Student: The target is an SRPBCC family protein from Bacteroidota: MKSVITTMTINAPSDKVWGVIAKANGLEKWFSAIEKCELDGPAGPGAKRVCTTFQGNVLEETILAVDNDAMVFQYSIDRQDMLPTKDVLGTIHVTRLSDSETNVTWLANYNLLDQSMEQVVSSALDQLYQGGIKGIEDLINN

The starting minibinder is: MKEIRKFGPDIVLVLVKKGGKLIANIFRQNEDGSMEVDNVDVDKADELTEEIKEKILEVLKKYGDIEDVTFEVIER

Computed backbone of the complex, before any changes:
């Protein structure tokens, strides 16, 4: 199984950063690749999330964990047409650095459908996650 | 099954079973604010065996004096 780990320090209080992530919906407000995001029911384990990108890709996801004490958010991608991956598990961990600075770590675990695509997939995920984390910072501060 | 556990202020273990796979992710925040992540993943693992617990504990020991960990695995 492959992994991608993206960590960024952002200028925002950790409770606000966690509040954005823990909602599990509203990705279109901060994640620039996402045109539409729909969450079926309350944000919690078992909830289904469907995201559509501006390129028309669809990601069907299940929320697996929303742990407020550890500030850990976890989801699976059950079906997608954006990247040649399967068995995708996404984990976001929020860590307080100070009253005004937060680490956000976005981890993907996955299998490749095409082993020749390893670098393309890892680079694409890292770029997406950097943009997403920056988008959270922008949402909070603007 | 999900288990999320903190070991002091710096280490978080995230243990997930999905589709017959068991994945343990260990997050450690360094003193400079950087994050280290380790994975223990097992295909076709229906339960947390002693071998898998030992692998997770071995990774945890890299980060501190974690001698033993009691795991509770709840399948729902």
């Amino acid at each position: 199984m492959k992994s991608v780990i993206t960590t960024m320090t952002i200028n925002a209080p950790s409770d606000k950063v966690w509040g954005v992530i823990a909602k599990a919906n509203g990705l279109e407000k901060w994640f620039s690749a996402i045109e539409k995001c729909e969450l079926d029911g309350p944000a919690g384990p078992g909830a289904k999330r469907v995201c559509t990108t501006f390129q028309g890709n669809v990601l069907e996801e299940t929320i697996l964990a929303v742990d407020n004490d550890a500030m850990v958010f976890q989801y699976s991608i059950d079906r997608q047409d954006m990247l040649p991956t399967k068995d995708v598990l996404g984990t976001i961990h929020v860590t307080r650095l100070s009253d005004s600075e937060t680490n956000v770590t976005w981890l993907a675990n996955y299998n490749l459908l095409d082993q020749s695509m390893e670098q393309v997939v890892s680079s694409a995920l890292d770029q997406l996650y950097q943009g997403g984390i920056k988008g959270i910072e922008d949402l909070i501060n603007n | 099954m999900k288990e999320i556990r903190k070991f002091g202020p710096d280490i978080v273990l995230v243990l997930v079973k999905k589709g017959g796979k068991l994945i343990a992710n260990i997050f450690r925040q360094n003193e400079d604010g950087s994050m280290e992540v380790d994975n223990v993943d097992v295909d076709k693992a229906d339960e947390l065996t002693e071998e898998i617990k030992e692998k997770i504990l071995e990774v945890l020991k890299k980060y501190g004096d974690i001698e033993d960990v009691t795991f509770e695995v709840i399948e729902r």

Tutor: Every structure and binding outcome here is a computational estimate, and none has been measured.

Student: Binder K2 touches target L64 and A65, hydrogen-bonding to the L64 backbone. V14 rests on target V72, and K21 meets M1 and salt-bridges to D87. Is predicted binding worse or better with K2->R, V14->P and K21->I?

Tutor: Far worse, with no reliable placement on the target. Proline removes a backbone hydrogen-bond donor and may disrupt the binder's second strand, though the three effects can't be separated.

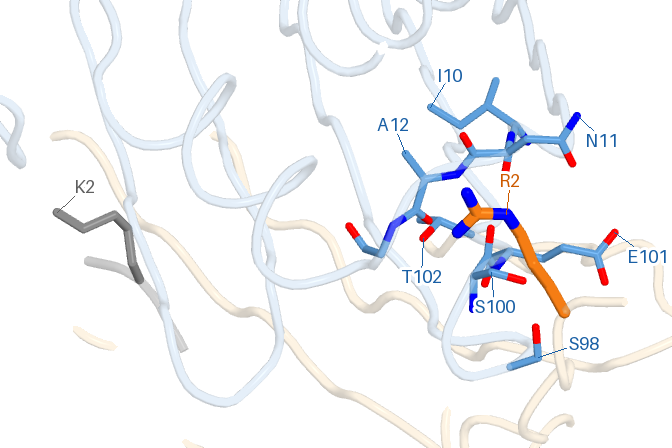
K2->R (old side chain gray, new orange), overlaid on the earlier pose, with target residues including N11, P13 and E101 in blue. Throughout, dashed lines are the polar contacts of just the one model drawn; the text goes by what most predictions agree on, which may be fewer bonds.

Student: Binder I4 lies against target D67 and V72, and K18 against S76. Should I4->M with K18->R be considered a downgrade from the incumbent, still the starting design?

Tutor: Yes, a large predicted downgrade, leaving the pose uncertain. Both replacements look conservative, but methionine's flexibility or arginine's bulk may fit poorly.

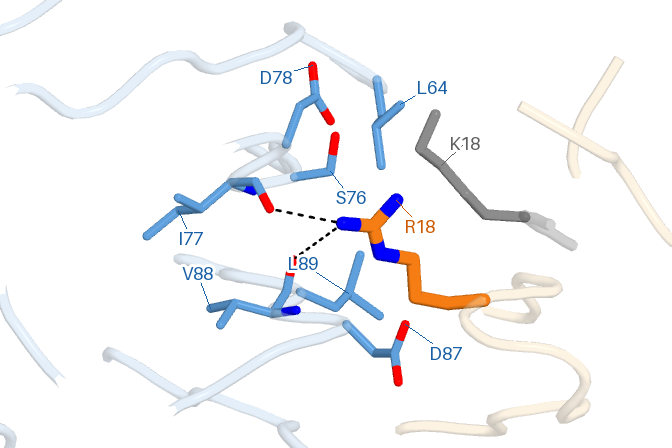
K18->R with target L64, S76, D78 and D87.

Student: I only have budget for variants that improve binding. Does K18->E with Q29->K qualify? The old residues touch target S76 and T95, respectively.

Tutor: It doesn't; predicted binding goes down, and no dependable pose emerges. Glutamate could be repelled by the target's nearby D78 and D87.

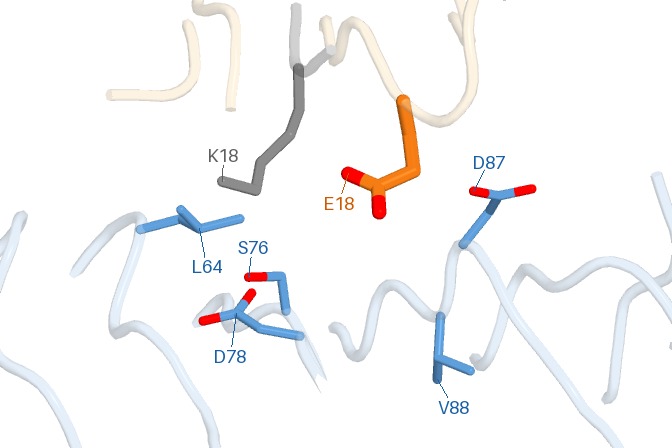
K18->E with target S76, D78 and D87.

Student: Which direction does binding move with I4->K and Q29->E, where isoleucine meets target D67 and V72 and glutamine meets T95?

Tutor: Sharply downward in the prediction, with the docking unresolved. Lysine might pair with D67, but probably covers V72 less well.

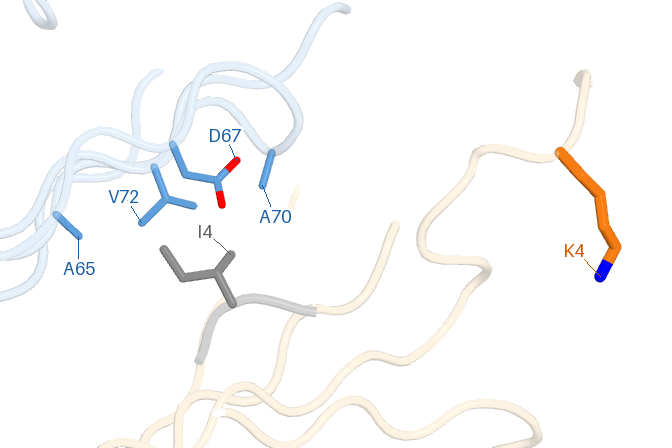
I4->K overlaid on the earlier pose, with target D67 and V72.

Student: Is binding worse or better with K21->L and Q29->L? The lysine touches target M1 and pairs with D87; the glutamine touches T95.

Tutor: Better, as predicted, so this becomes the incumbent. L21 touches M1 and D87 without the salt bridge, L29 reaches target L97 as well as T95, and binder D41 now meets M1. Added nonpolar contact plausibly outweighs the lost charge pair, though neither leucine can be credited alone.

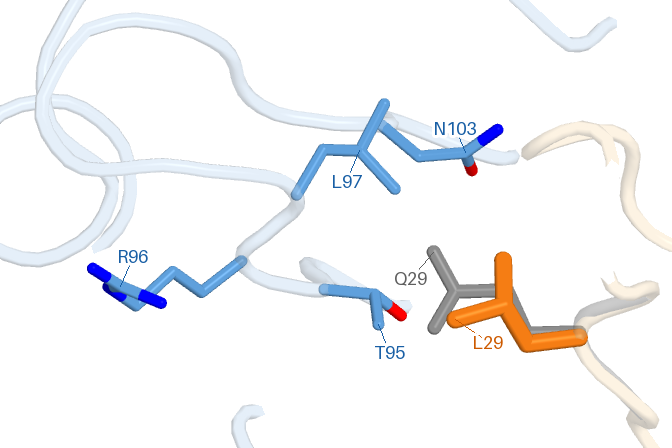
Q29->L with target T95, L97 and N103.

Student: In the incumbent, V12 touches target H93 and D41 touches M1. Is V12->I with D41->R a downgrade?

Tutor: Yes, a steep computed one, with no trustworthy pose. Room beside H93 may be limited, or arginine may be unwelcome near M1.

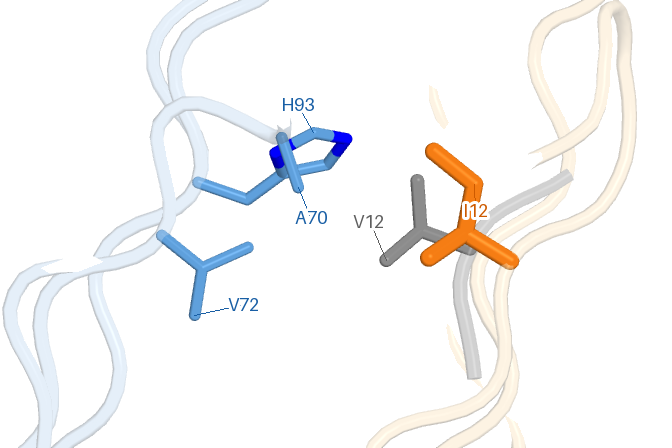
V12->I overlaid on the earlier pose, with target A70, V72 and H93.

Student: Do K2->T, I4->W and V14->Y qualify for my budget? K2 contacts target L64 and A65, I4 contacts D67, and both I4 and V14 touch V72.

Tutor: They don't; expected binding falls a long way, and the arrangement is unclear. Two large rings probably crowd the patch around V72.

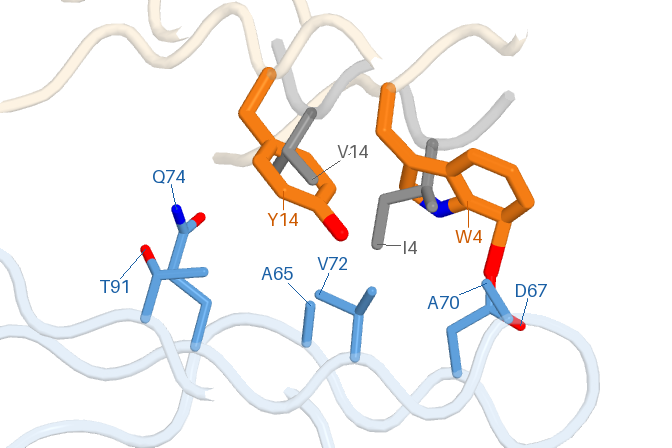
I4->W and V14->Y with target D67, V72 and Q74.

Student: V14 covers target V72, K18 touches L64 and S76, and N39 hydrogen-bonds to S3 and N109. Where does binding go with V14->N, K18->E and N39->D?

Tutor: Far downward, by prediction, without a settled pose. The variant loses nonpolar cover for V72 and adds negative charge against a face already bearing several aspartates; either could hurt.

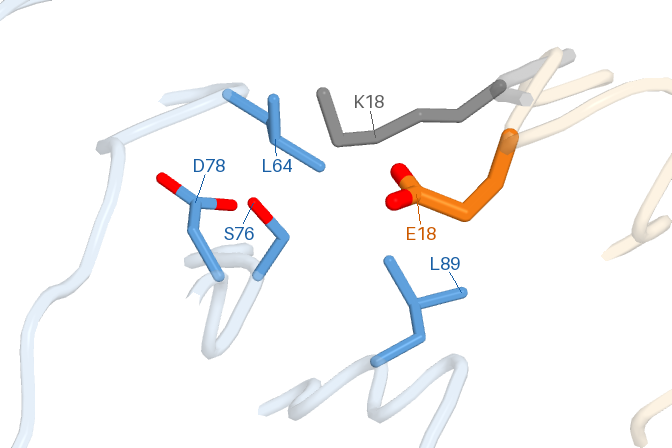
K18->E overlaid on the earlier pose, with target L64, S76 and D78.

Student: Is binding worse or better with L21->K and N39->D? L21 touches target M1 and D87, while N39 bonds to S3 and N109.

Tutor: Much worse in the model, which can't place the binder reliably. The starting design docked with K21, so suspicion falls on aspartate, which cannot donate side-chain hydrogen bonds as asparagine does.

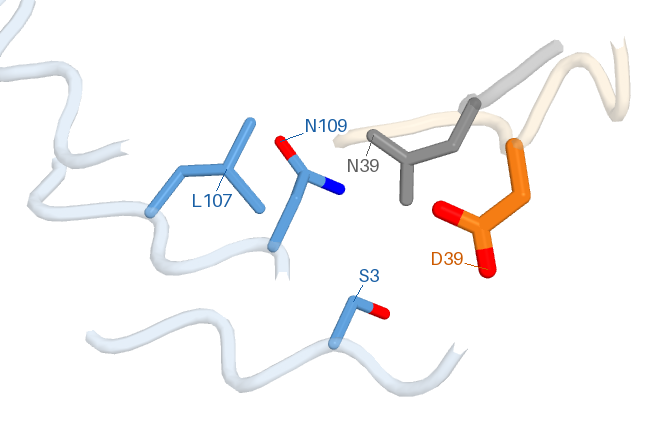
N39->D overlaid on the earlier pose, with target S3, L107 and N109.

Student: N25 rests against target L107, near N39 and its bonds to S3 and N109. Should N25->Y with N39->Y count as a downgrade?

Tutor: Yes, a severe predicted downgrade, and the pose is doubtful. Tyrosines on neighboring binder strands may hold the two sheets apart.

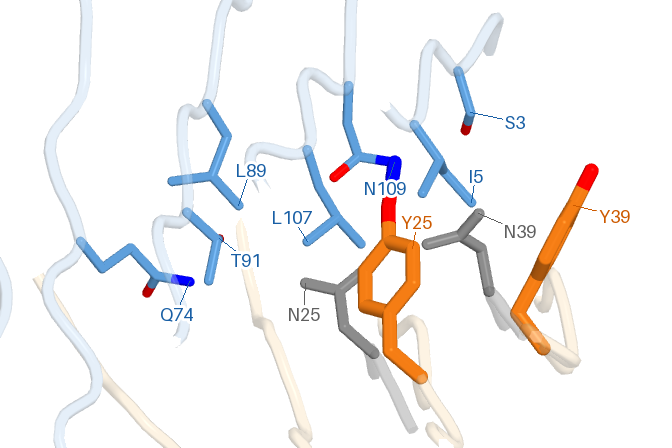
N25->Y and N39->Y with target S3, L107 and N109.

Student: V12 meets target H93, and F27 spans T91, H93, T105 and L107. Does V12->L with F27->W earn a place in my budget?

Tutor: It doesn't; modelled binding drops heavily, with no convincing fit. Both side chains grow beside H93, plausibly overfilling that space.

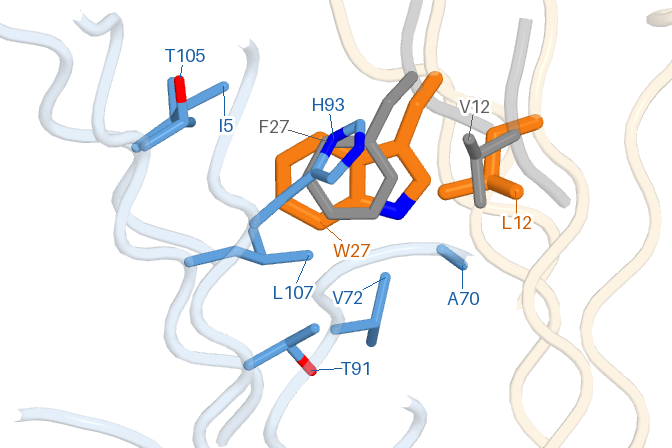
F27->W and V12->L with target T91, H93, T105 and L107.

Student: Which way does binding move with V16->A and D41->W? V16 touches target Q74 and L89, and D41 touches M1.

Tutor: Nowhere; the prediction stays about flat, and the incumbent remains. A16 keeps L89 but loses Q74, while W41 still meets M1. Binder K18 shifts from target L64 toward D87, V88 and L89, as L21 loses D87 and I23 loses L89. Gains and losses may cancel.

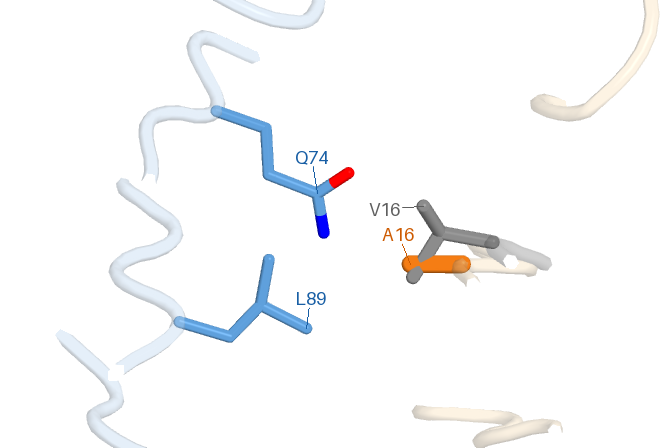
V16->A with target Q74 and L89.

Student: K6 touches target A70 and salt-bridges to D69, and V14 sits against V72. Is binding worse or better with K6->M and V14->Q?

Tutor: Predicted to be far worse, with the binder's position undetermined. Methionine forfeits the charge pair and glutamine puts an amide against a nonpolar residue, so both are suspects.

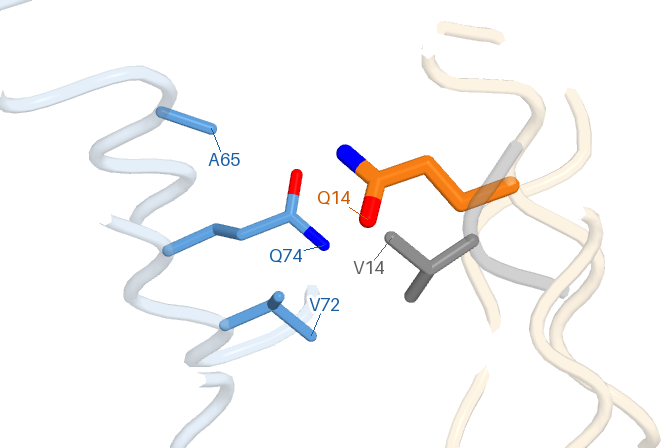
V14->Q overlaid on the earlier pose, with target A65, V72 and Q74.

Student: Is combining I23->L, F27->H and V37->I a downgrade? I23 touches target M1, L89 and N109; F27 covers T91, H93, T105 and L107; V37 meets I5 and L107.

Tutor: Yes, a major one computationally, leaving no credible pose. The smaller, more polar histidine may serve phenylalanine's broad patch poorly, although the other replacements also change shape.

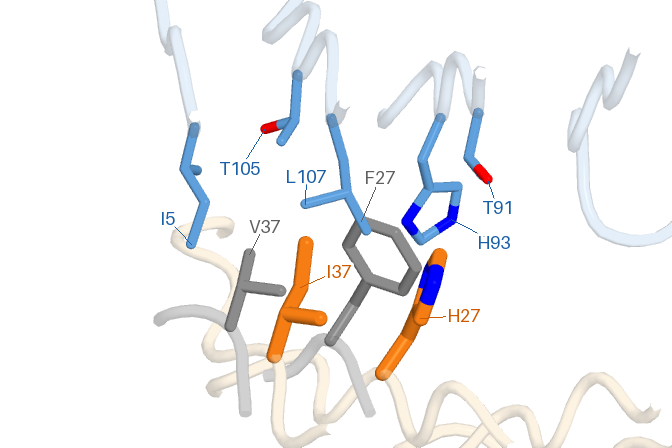
F27->H and V37->I with target I5, H93, T105 and L107.

Student: Would I4->V with K6->V qualify as an improvement? I4 contacts target D67 and V72, and K6 contacts A70 and pairs with D69.

Tutor: It wouldn't; predicted binding falls steeply, and the docking is ambiguous. Valine suits strands, but here it shortens both side chains and removes the charge facing D69.

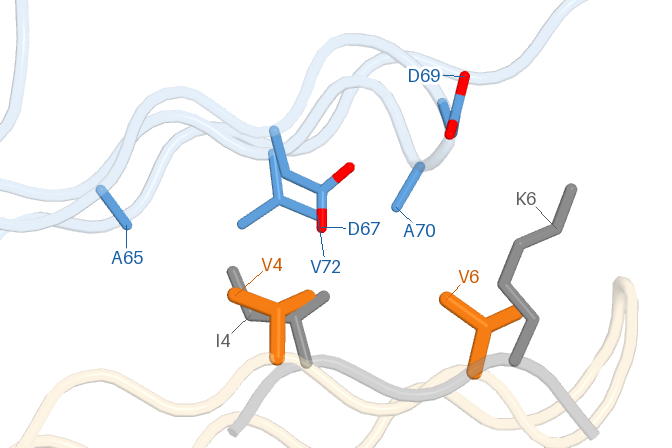
I4->V and K6->V with target D67, D69, A70 and V72.

Student: Which direction does binding take with K2->V, D41->S and G64->A? K2 touches target A65 and L64, bonding to the latter's backbone. D41 touches M1, and the binder's own G64, in a loop, has no steady target contact.

Tutor: Strongly upward in the prediction, and all three carry into the new incumbent. V2 keeps L64 and A65 without the hydrogen bond, S41 only grazes M1, and binder A64 stays off the interface. Binder N39 loses both hydrogen bonds, and V37 loses target L107. These contacts don't explain the gain. Valine might favor the strand and alanine stiffen the loop, but neither is isolated.

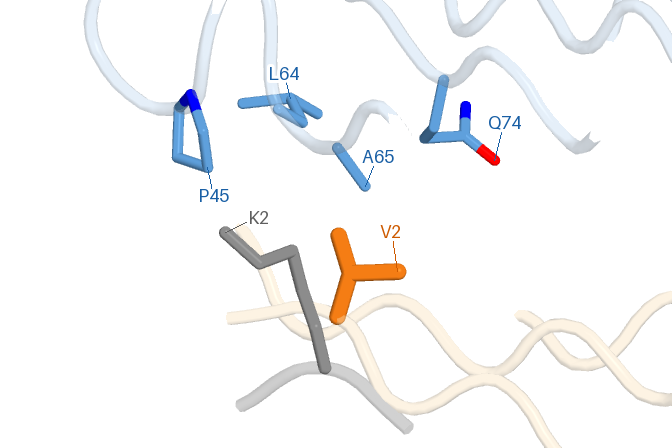
K2->V with target L64, A65 and Q74.

Student: Now M35 lies against target N103 and T105, and N39 just brushes N109. Is binding worse or better with M35->I and N39->T?

Tutor: Better, as modelled, so both join the incumbent. I35 adds target T95, while T39 still only skims N109. Binder V2 gains Q74, though L29 loses L97 and G33 loses its backbone hydrogen bond to N103. Both new residues are beta-branched, which may steady the fourth strand.

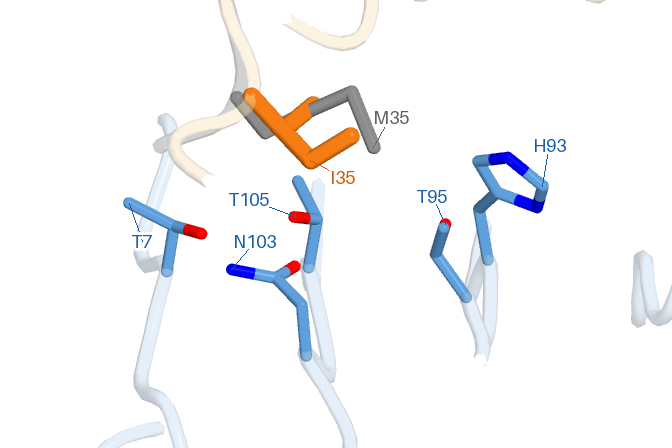
M35->I with target T95, N103 and T105.

Student: V14 touches target V72, and V16 touches Q74 and L89. Should V14->K with V16->Y be considered a downgrade?

Tutor: Yes, a large predicted downgrade, with no secure pose. A charge against V72 and a bulky ring nearby probably spoil the close fit.

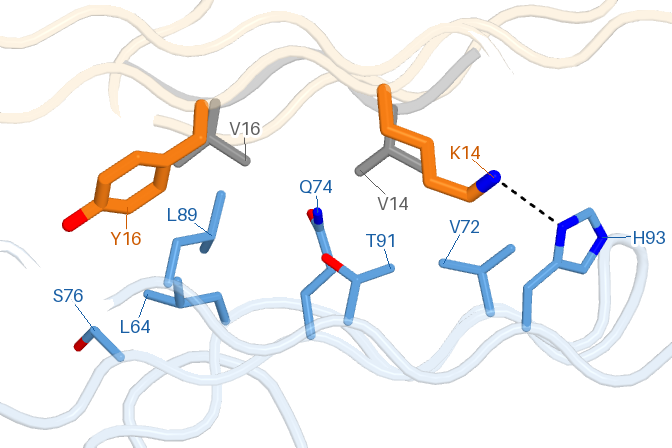
V16->Y and V14->K with target V72, Q74 and L89.

Student: Which design comes out best overall?

Tutor: The incumbent, carrying K2->V, K21->L, Q29->L, M35->I, N39->T, D41->S and G64->A. It has a confident modelled interface and is predicted to bind far better than the start.

Its sequence is: MVEIRKFGPDIVLVLVKKGGLLIANIFRLNEDGSIEVDTVSVDKADELTEEIKEKILEVLKKYADIEDVTFEVIER

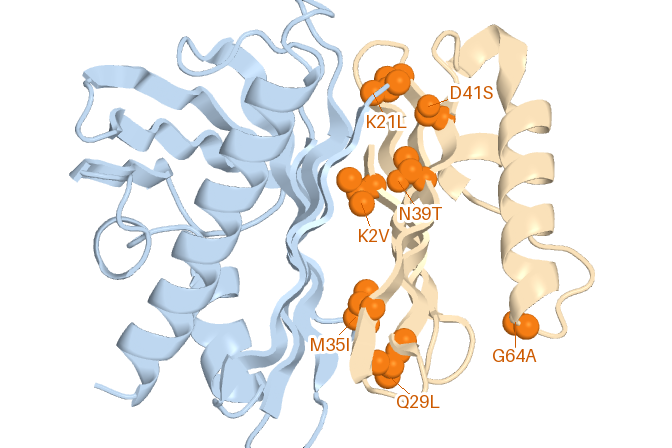
The final complex, with the target pale blue, the binder pale orange and the changed side chains as orange spheres.

Student: What does this target want from a binder?

Tutor: The predictions favor a sheet of mostly compact, nonpolar side chains laid against the target's strands. Binder I4 and V14 cover target V72, V12 meets H93, and F27 spans T91, H93, T105 and L107. Every variant altering those binder positions fares much worse, though always with other replacements present.

Around them, the favored design sets V2 against target L64 and A65, V16 against Q74 and L89, L21 and I23 against M1, L29 and I35 against T95, and V37 against I5. Binder N25 hydrogen-bonds to target N109, and the lysines at 6 and 18 pair with D69 and D78. Small polar residues suffice at 39 and 41.

The predictions argue against proline or polar residues at 14, acids at 18 or 39, losing the charge at 6, and extra bulk within the interface, although tryptophan at the peripheral position 41 is tolerated alongside alanine at 16.